Mutating a nanobody against a peptidase A2 domain-containing protein

The target is a peptidase A2 domain-containing protein from Acidimicrobiales.

Target sequence: MPPTWEYPHEDLGEPVHVDGSPVLRPVVPLIVTAGMPAVLGVIDSGSPISVANADLFALLGIDIDLDQPAYGIPLSVGGGFERTPVFLVDLELRPPAGIDQANARWSLHLGARRRWRLPFAVLLGQRGWFDSFPTRIDATSSTVELPGSAAARK

Starting nanobody, numbered sequentially along the chain like the target: EVQLQESGGGLVQAGGSLRLSCAASGRTESIYGIGWFRQAPGKEREFVAEIKWNSDIKYYADSVKGRFTISRDNAKNTVYLQMNSLKPEDTAVYYCAAVVKAPRASDYWGQGTQVTVSS

Here is the predicted structure of the unmutated complex.
Amino acid sequence: MPPTWEYPHEDLGEPVHVDGSPVLRPVVPLIVTAGMPAVLGVIDSGSPISVANADLFALLGIDIDLDQPAYGIPLSVGGGFERTPVFLVDLELRPPAGIDQANARWSLHLGARRRWRLPFAVLLGQRGWFDSFPTRIDATSSTVELPGSAAARK
Amino acid sequence: EVQLQESGGGLVQAGGSLRLSCAASGRTESIYGIGWFRQAPGKEREFVAEIKWNSDIKYYADSVKGRFTISRDNAKNTVYLQMNSLKPEDTAVYYCAAVVKAPRASDYWGQGTQVTVSS
Repeated sequence: MPPTWEYPHEDLGEPVHVDGSPVLRPVVPLIVTAGMPAVLGVIDSGSPISVANADLFALLGIDIDLDQPAYGIPLSVGGGFERTPVFLVDLELRPPAGIDQANARWSLHLGARRRWRLPFAVLLGQRGWFDSFPTRIDATSSTVELPGSAAARK
Repeated sequence: EVQLQESGGGLVQAGGSLRLSCAASGRTESIYGIGWFRQAPGKEREFVAEIKWNSDIKYYADSVKGRFTISRDNAKNTVYLQMNSLKPEDTAVYYCAAVVKAPRASDYWGQGTQVTVSS
């Protein structure tokens, strides 16, 4: 019976504070390519799709200007819409500290966003995260959880 | 930019210990964590350990669990890798790398420090 994968929420250095404390975000560690440092993915059930800093795509071996995307989607950027190329990529989810299981590797459609200014590398939305991992987000305990069996099936 | 400098490598006999240091300077507010990686001749670079910048959460490769300990000194912007019970298989160039909150096409790596474990 695989254990639950439980991750603490993290302080992303955002300016929002409540009672003198930062508001922590539900995040997970993602491996983009072997031999490189993990990046931070924010779990966002309010986002219909998953997107990432365009600079990340070079680590995936993708030239976002020359390679053929799976499709394009107009997304809001600073009060206007910008066409966002979407690629089918593989990512790995690193298990929580102390969990003796392999990284969970899965495929997702990931939109490449230029001029990324967010304090994390990947935004994980309905398509890309929630359609792959049953997820519990609990701000009262500052945790995000998924079943170890769902991670193991990857 | 973030600048990283490793130190503490050297020659040690099997069973011995070394402590590596990774000093960070520059725009350290953008760092999410510091990771250690190693590369032996003819092999691909592999993950060793990582510590988050703003918490005590630590990760270790299976091959080093129980022998290596990663730690952080916030006042010095320095991350340490305490390597105990060293084996010849640990021989490699050890690199530290900054895990930044908004990664760019070019990653921030140190210059590397050689660790040689003799039998």

None of these binders has been made or tested, so every structure and every effect on binding is a computed prediction.

After R104Y, is the binder predicted to attach to the target better than before? No, it is predicted to attach far less well. In the starting design, the binder's R104 sits in the CDR3 loop and rests against the target's D55. With tyrosine there, the model cannot place the binder reliably, so there are no new contacts to compare. A rigid, uncharged ring may suit this spot beside an acidic residue less well than a flexible arginine. The starting design remains the parent, meaning the best design so far, on which the next trial builds.

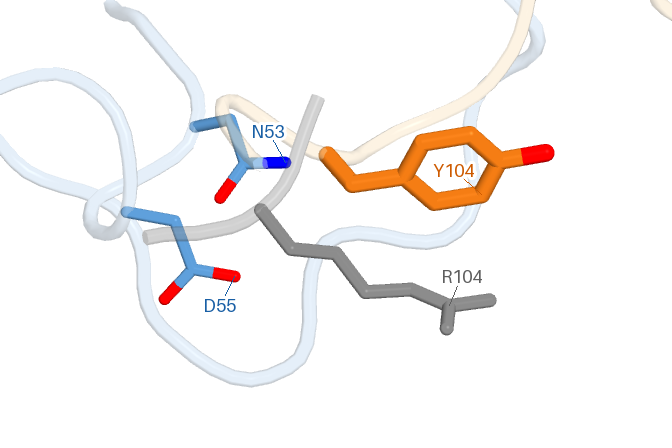
R104Y near the target's N53 and D55, with the old side chain gray, the new one orange and target residues blue. Here and below, any dashes link polar atoms that lie close in one sampled model; the text follows the consensus of the predictions, so the two can differ.

Is the G33Q/A105L variant expected to retain less affinity than the parent? No, it is expected to hold more. Neither G33 in CDR1 nor A105 in CDR3 makes lasting contact in the parent. The new Q33 only grazes the target's A38, but L105 settles against the target's N53, D55 and L56, and the binder's P103 gains a contact with the target's L118. Leucine can reach and bury surface that alanine is too short to cover, which makes it the likelier contributor, although the mutations are not tested apart. Both are carried into the new parent.

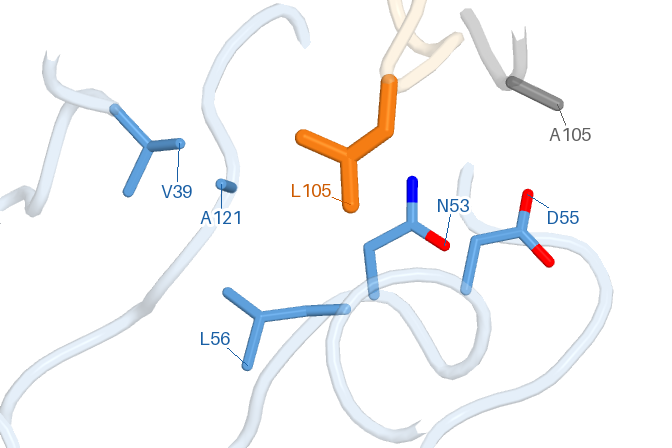
A105L with the target's V39, N53, D55, L56 and A121, the old binder overlaid on the new pose.

Is the Y59V/P103E variant predicted to bind the target worse? Yes, far worse. The parent's Y59, in CDR2, lies against the target's R94, P96 and A97. Its P103, in CDR3, makes a backbone hydrogen bond to the target's N53 and leans on R117 and L118. The variant has no dependable modelled pose. Valine offers much less surface than tyrosine, and glutamate replaces a rigid ring with a flexible, charged chain, so either could be responsible. The parent stays.

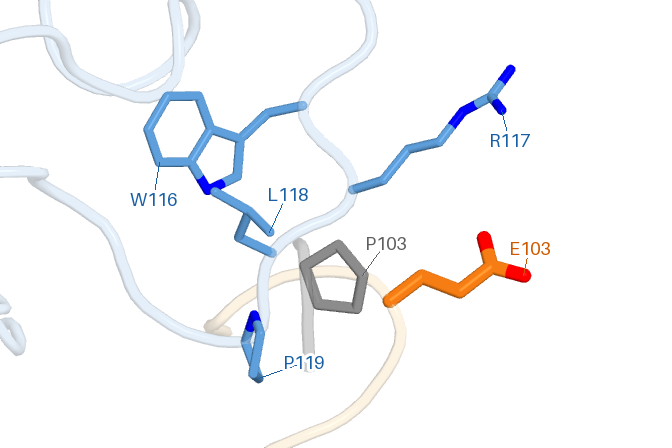
P103E with the target's W116, R117, L118 and P119, the variant overlaid on the parent's pose.

If Y59L/P103G went into the binder, would the modelled complex be more or less stable? Less stable. The binder's L59 still meets the target's R94 and A97 but misses P96. G103 loses the hydrogen bond that proline's backbone makes to the target's N53, and only brushes the target's stretch from L118 to A121. Leucine seems an incomplete substitute for a flat aromatic ring, and glycine may loosen the loop. Neither mutation is kept.

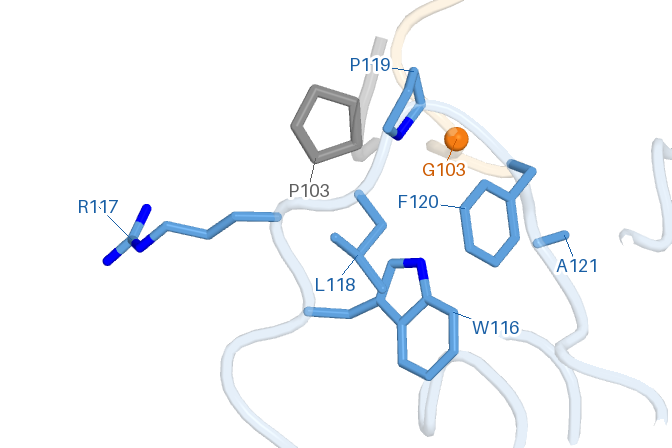
P103G beside the target's residues W116 through A121.

Suppose someone swapped in Y59S. Would that be a predicted upgrade for binding? No, a large downgrade. The binder's tyrosine covers the target's R94, P96 and A97, and with serine the model finds no convincing way to dock the pair. This single mutation shows that position 59 matters in its own right. Serine keeps a hydroxyl but has no ring, which suggests that the patch needs the broad face that aromatic side chains offer to arginine and proline. The parent keeps Y59.

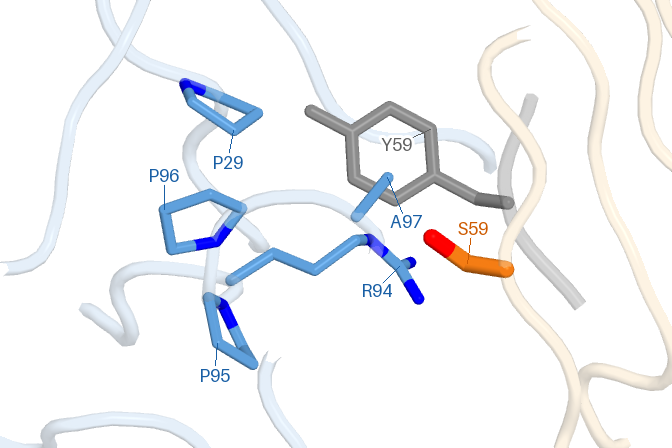
Y59S with the target's P29, R94, P95, P96 and A97.

With A97G/P103I, is the binder expected to attach better than before? No, the prediction is much weaker attachment. The binder's own A97, at the base of CDR3, lightly touches the target's P37, while its P103 meets the target's N53, R117 and L118. The variant's placement is too uncertain to read contacts from. Glycine adds backbone freedom and isoleucine removes proline's constraint, so a change in loop shape is plausible, though unproven. Both mutations are dropped.

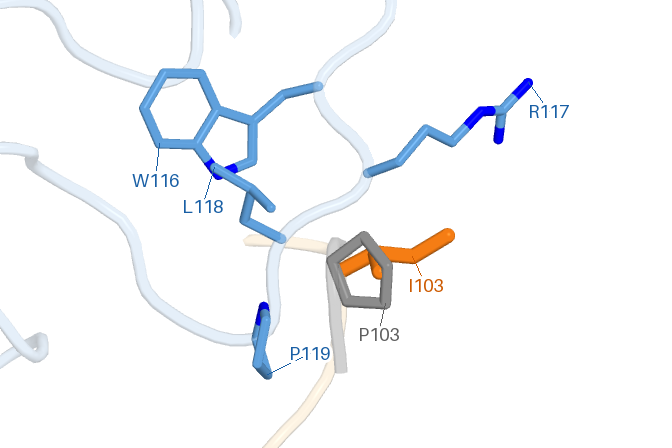
P103I with the target's W116, R117, L118 and P119.

Does the I57K/P103I variant retain less predicted affinity than the parent? Yes, far less. The parent's I57, in CDR2, just skims the target's P8 and A97, and lysine would bring a charge to those nonpolar neighbors. P103I again replaces the proline that meets the target's N53, R117 and L118, and again no trustworthy pose emerges. Isoleucine at 103 is a suspect in both trials, but its partner mutations could also be at fault. The parent is unchanged.

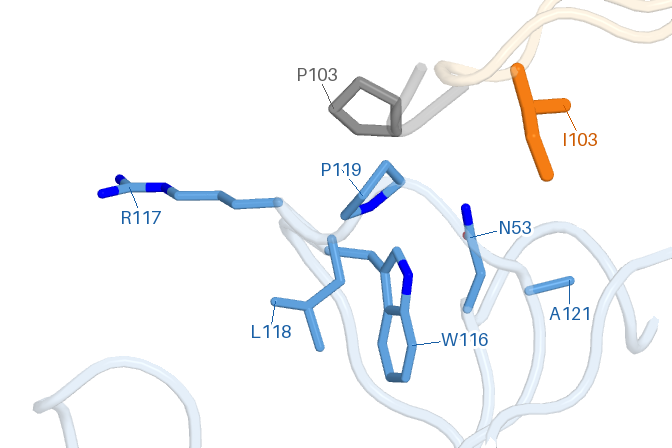
P103I with the target's N53, W116 through P119 and A121, the variant overlaid on the parent's pose.

Is the Y59V/D107S variant going to bind worse in the model? Yes, worse. Of the tyrosine's target partners, R94, P96 and A97, valine keeps only A97. In CDR3, the parent's D107 rests on the target's P37, whereas S107 makes only glancing contact with M36 and P37. Both substitutions appear to thin the packing. Y59V yields a readable complex here, which hints that P103E adds to the earlier loss with Y59V/P103E. Neither mutation goes forward.

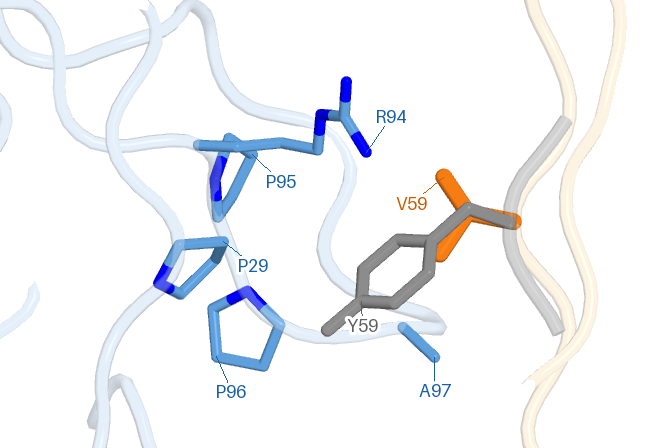
Y59V with the target's P29, R94, P95, P96 and A97.

With I57F in the binder, would the complex be computed as more or less stable? Much less stable. The binder's I57 has only slight contact with the target's P8 and A97, yet phenylalanine leaves the model unable to settle on a binding arrangement. Such light contacts do not explain so large a loss. Isoleucine may help shape CDR2 or support the nearby Y59, but that is conjecture. The parent keeps I57.

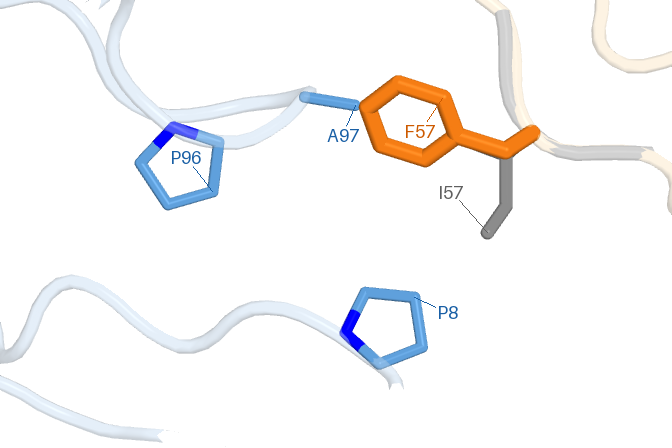
I57F with the target's P8, P96 and A97, the variant overlaid on the parent's pose.

Suppose P103Q/R104T were swapped in. Would that be an upgrade for predicted binding? Yes, an upgrade. Q103 gives up the proline's contacts and makes no lasting ones of its own. Position 104, where arginine has had no stable partner since G33Q/A105L, takes over: T104 hydrogen bonds to the target's N53 and nestles against P119, F120 and A121. The binder's K101 also gains a salt bridge to the target's D11, and its R45 now presses against the target's G35. The loop seems to reseat around a compact threonine, so proline at 103 is replaceable, at least in this pairing. The variant becomes the parent.

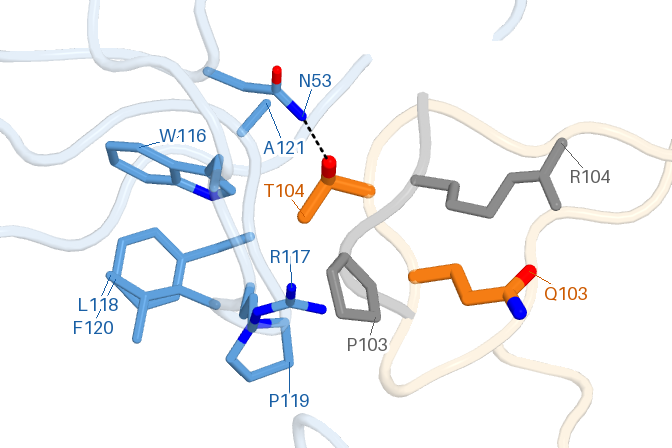
P103Q and R104T with the target's N53 and W116 through A121.

After Y59D/D107G, does the modelled binder attach better than before? No, far less well. D59 only grazes the target's R94 and loses P96 and A97, while G107 loses the contact with the target's P37. The binder's T104 also loses its hydrogen bond to the target's N53, although its W109 picks up the target's M36. An acid near an arginine might look attractive, but no salt bridge appears, and the loss of packing at both positions probably dominates. The parent stands.

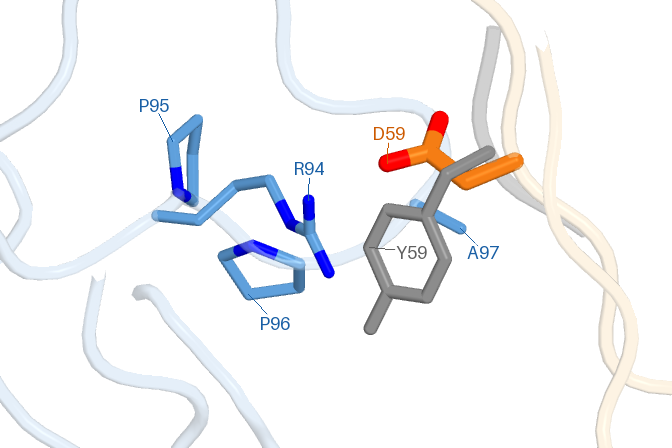
Y59D with the target's R94, P95, P96 and A97.

Is the Q103F/T104A variant predicted to retain less affinity than the parent? Yes, it is predicted to retain less. Like the glutamine before it, F103 finds no regular partner on the target. A104 still touches the target's F120 and A121 but loses P119 and the hydrogen bond to N53. The binder's K101 loses its salt bridge to the target's D11, while its W109 gains the target's M36. Alanine probably fills the site less completely than threonine, though phenylalanine may also disturb the loop. Both are set aside.

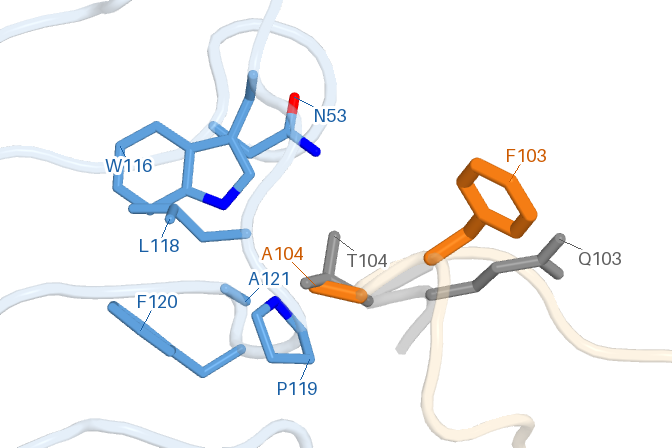
T104A and Q103F with the target's N53, W116 and L118 through A121.

Is the D107P variant expected to bind worse? No, better. Where the binder's aspartate meets only the target's P37, proline lies against both M36 and P37. Its nonpolar ring plausibly suits these hydrophobic residues better than a charge does, and it may steady CDR3. The predicted gain comes even though the binder's T104 loses its hydrogen bond to the target's N53, so that bond is not essential. D107P joins the parent.

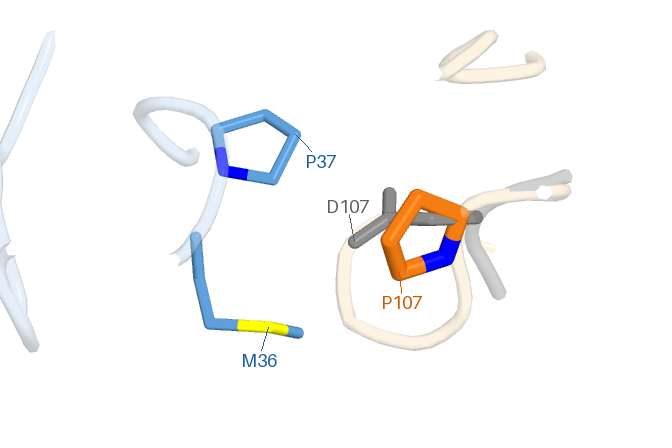
D107P with the target's M36 and P37.

If T104K/L105R went in, would the predicted complex be more or less stable? Less stable. The parent's T104 now lightly touches the target's V39, P119, F120 and A121, and K104 maintains none of these contacts. L105 is tucked among the target's V39, N53, D55, L56 and A121, whereas R105 merely skims N53 and W116, with no salt bridge to D55. A new backbone hydrogen bond from the binder's A102 to the target's L12 does not make up the difference. Long, charged side chains seem poorly suited to this largely nonpolar patch. The parent is retained.

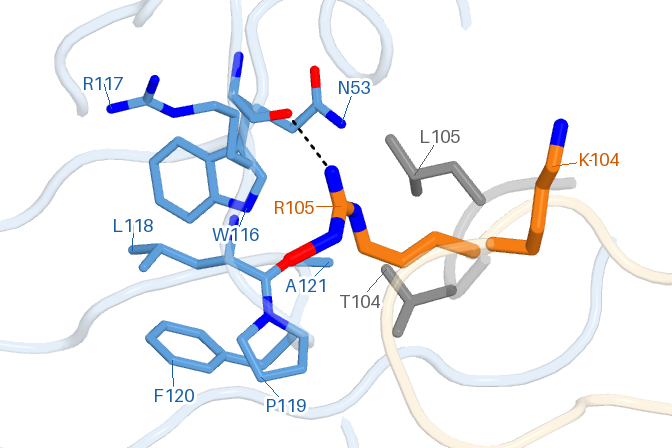
L105R and T104K with the target's N53 and W116 through A121.

Suppose someone swapped in S30Q/Y59W. Would that be a predicted upgrade? No, more of a wash. Position 30, in CDR1, has no persistent target contact with either side chain. W59 keeps the target's R94 and A97, trading the packing against P96 for a hydrogen bond to the backbone of P95, and the binder's K65 gains a salt bridge to the target's D100. Another large aromatic apparently can do tyrosine's job, but with no clear gain the parent stays.

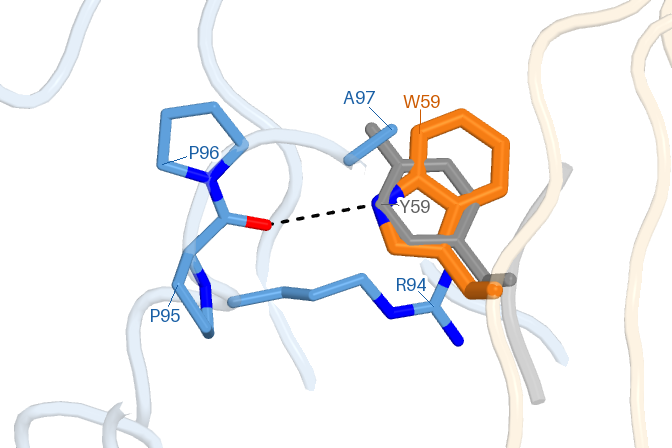
Y59W with the target's R94, P95, P96 and A97.

The best design overall is G33Q/P103Q/R104T/A105L/D107P. It is predicted to bind far better than the starting nanobody, and its interface is modelled with confidence.

Final sequence: EVQLQESGGGLVQAGGSLRLSCAASGRTESIYQIGWFRQAPGKEREFVAEIKWNSDIKYYADSVKGRFTISRDNAKNTVYLQMNSLKPEDTAVYYCAAVVKAQTLSPYWGQGTQVTVSS

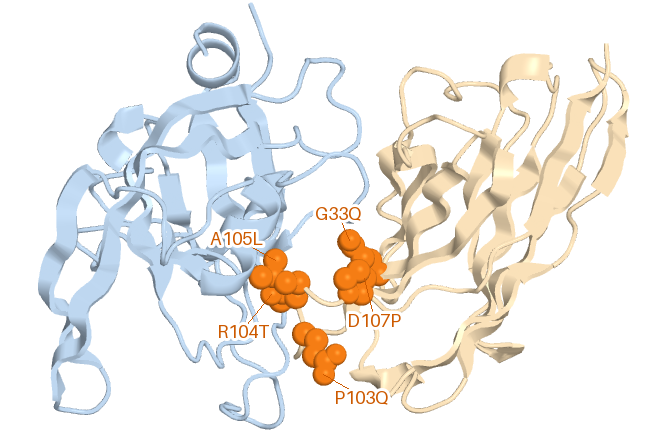
The whole final complex, with the target pale blue, the binder pale orange and the side chains that differ from the start as orange spheres.

The predictions favor a large aromatic at binder position 59, tyrosine or tryptophan, against the target's R94, P96 and A97. They favor a hydrophobic leucine at 105 among the target's V39, N53, D55, L56 and A121, with a compact threonine at 104, paired here with Q103. Proline is preferred at 107, where it joins the binder's F37, V99 and W109 around the target's M36 and P37.

Polar contacts complete the modelled interface, though no trial changes the residues that make them. The binder's E50, K52 and K101 form salt bridges with the target's R94, E10 and D11, respectively, while its Y32 and R45 hydrogen bond to the target's E10 and G35 backbone.

The predictions argue against small or nonaromatic residues at binder position 59, phenylalanine at 57 and tyrosine at 104. With less certainty, because these mutations come in pairs, they also disfavor lysine at 57 or 104, arginine at 105, glycine at 97, serine or glycine at 107, and isoleucine, glutamate or glycine at 103.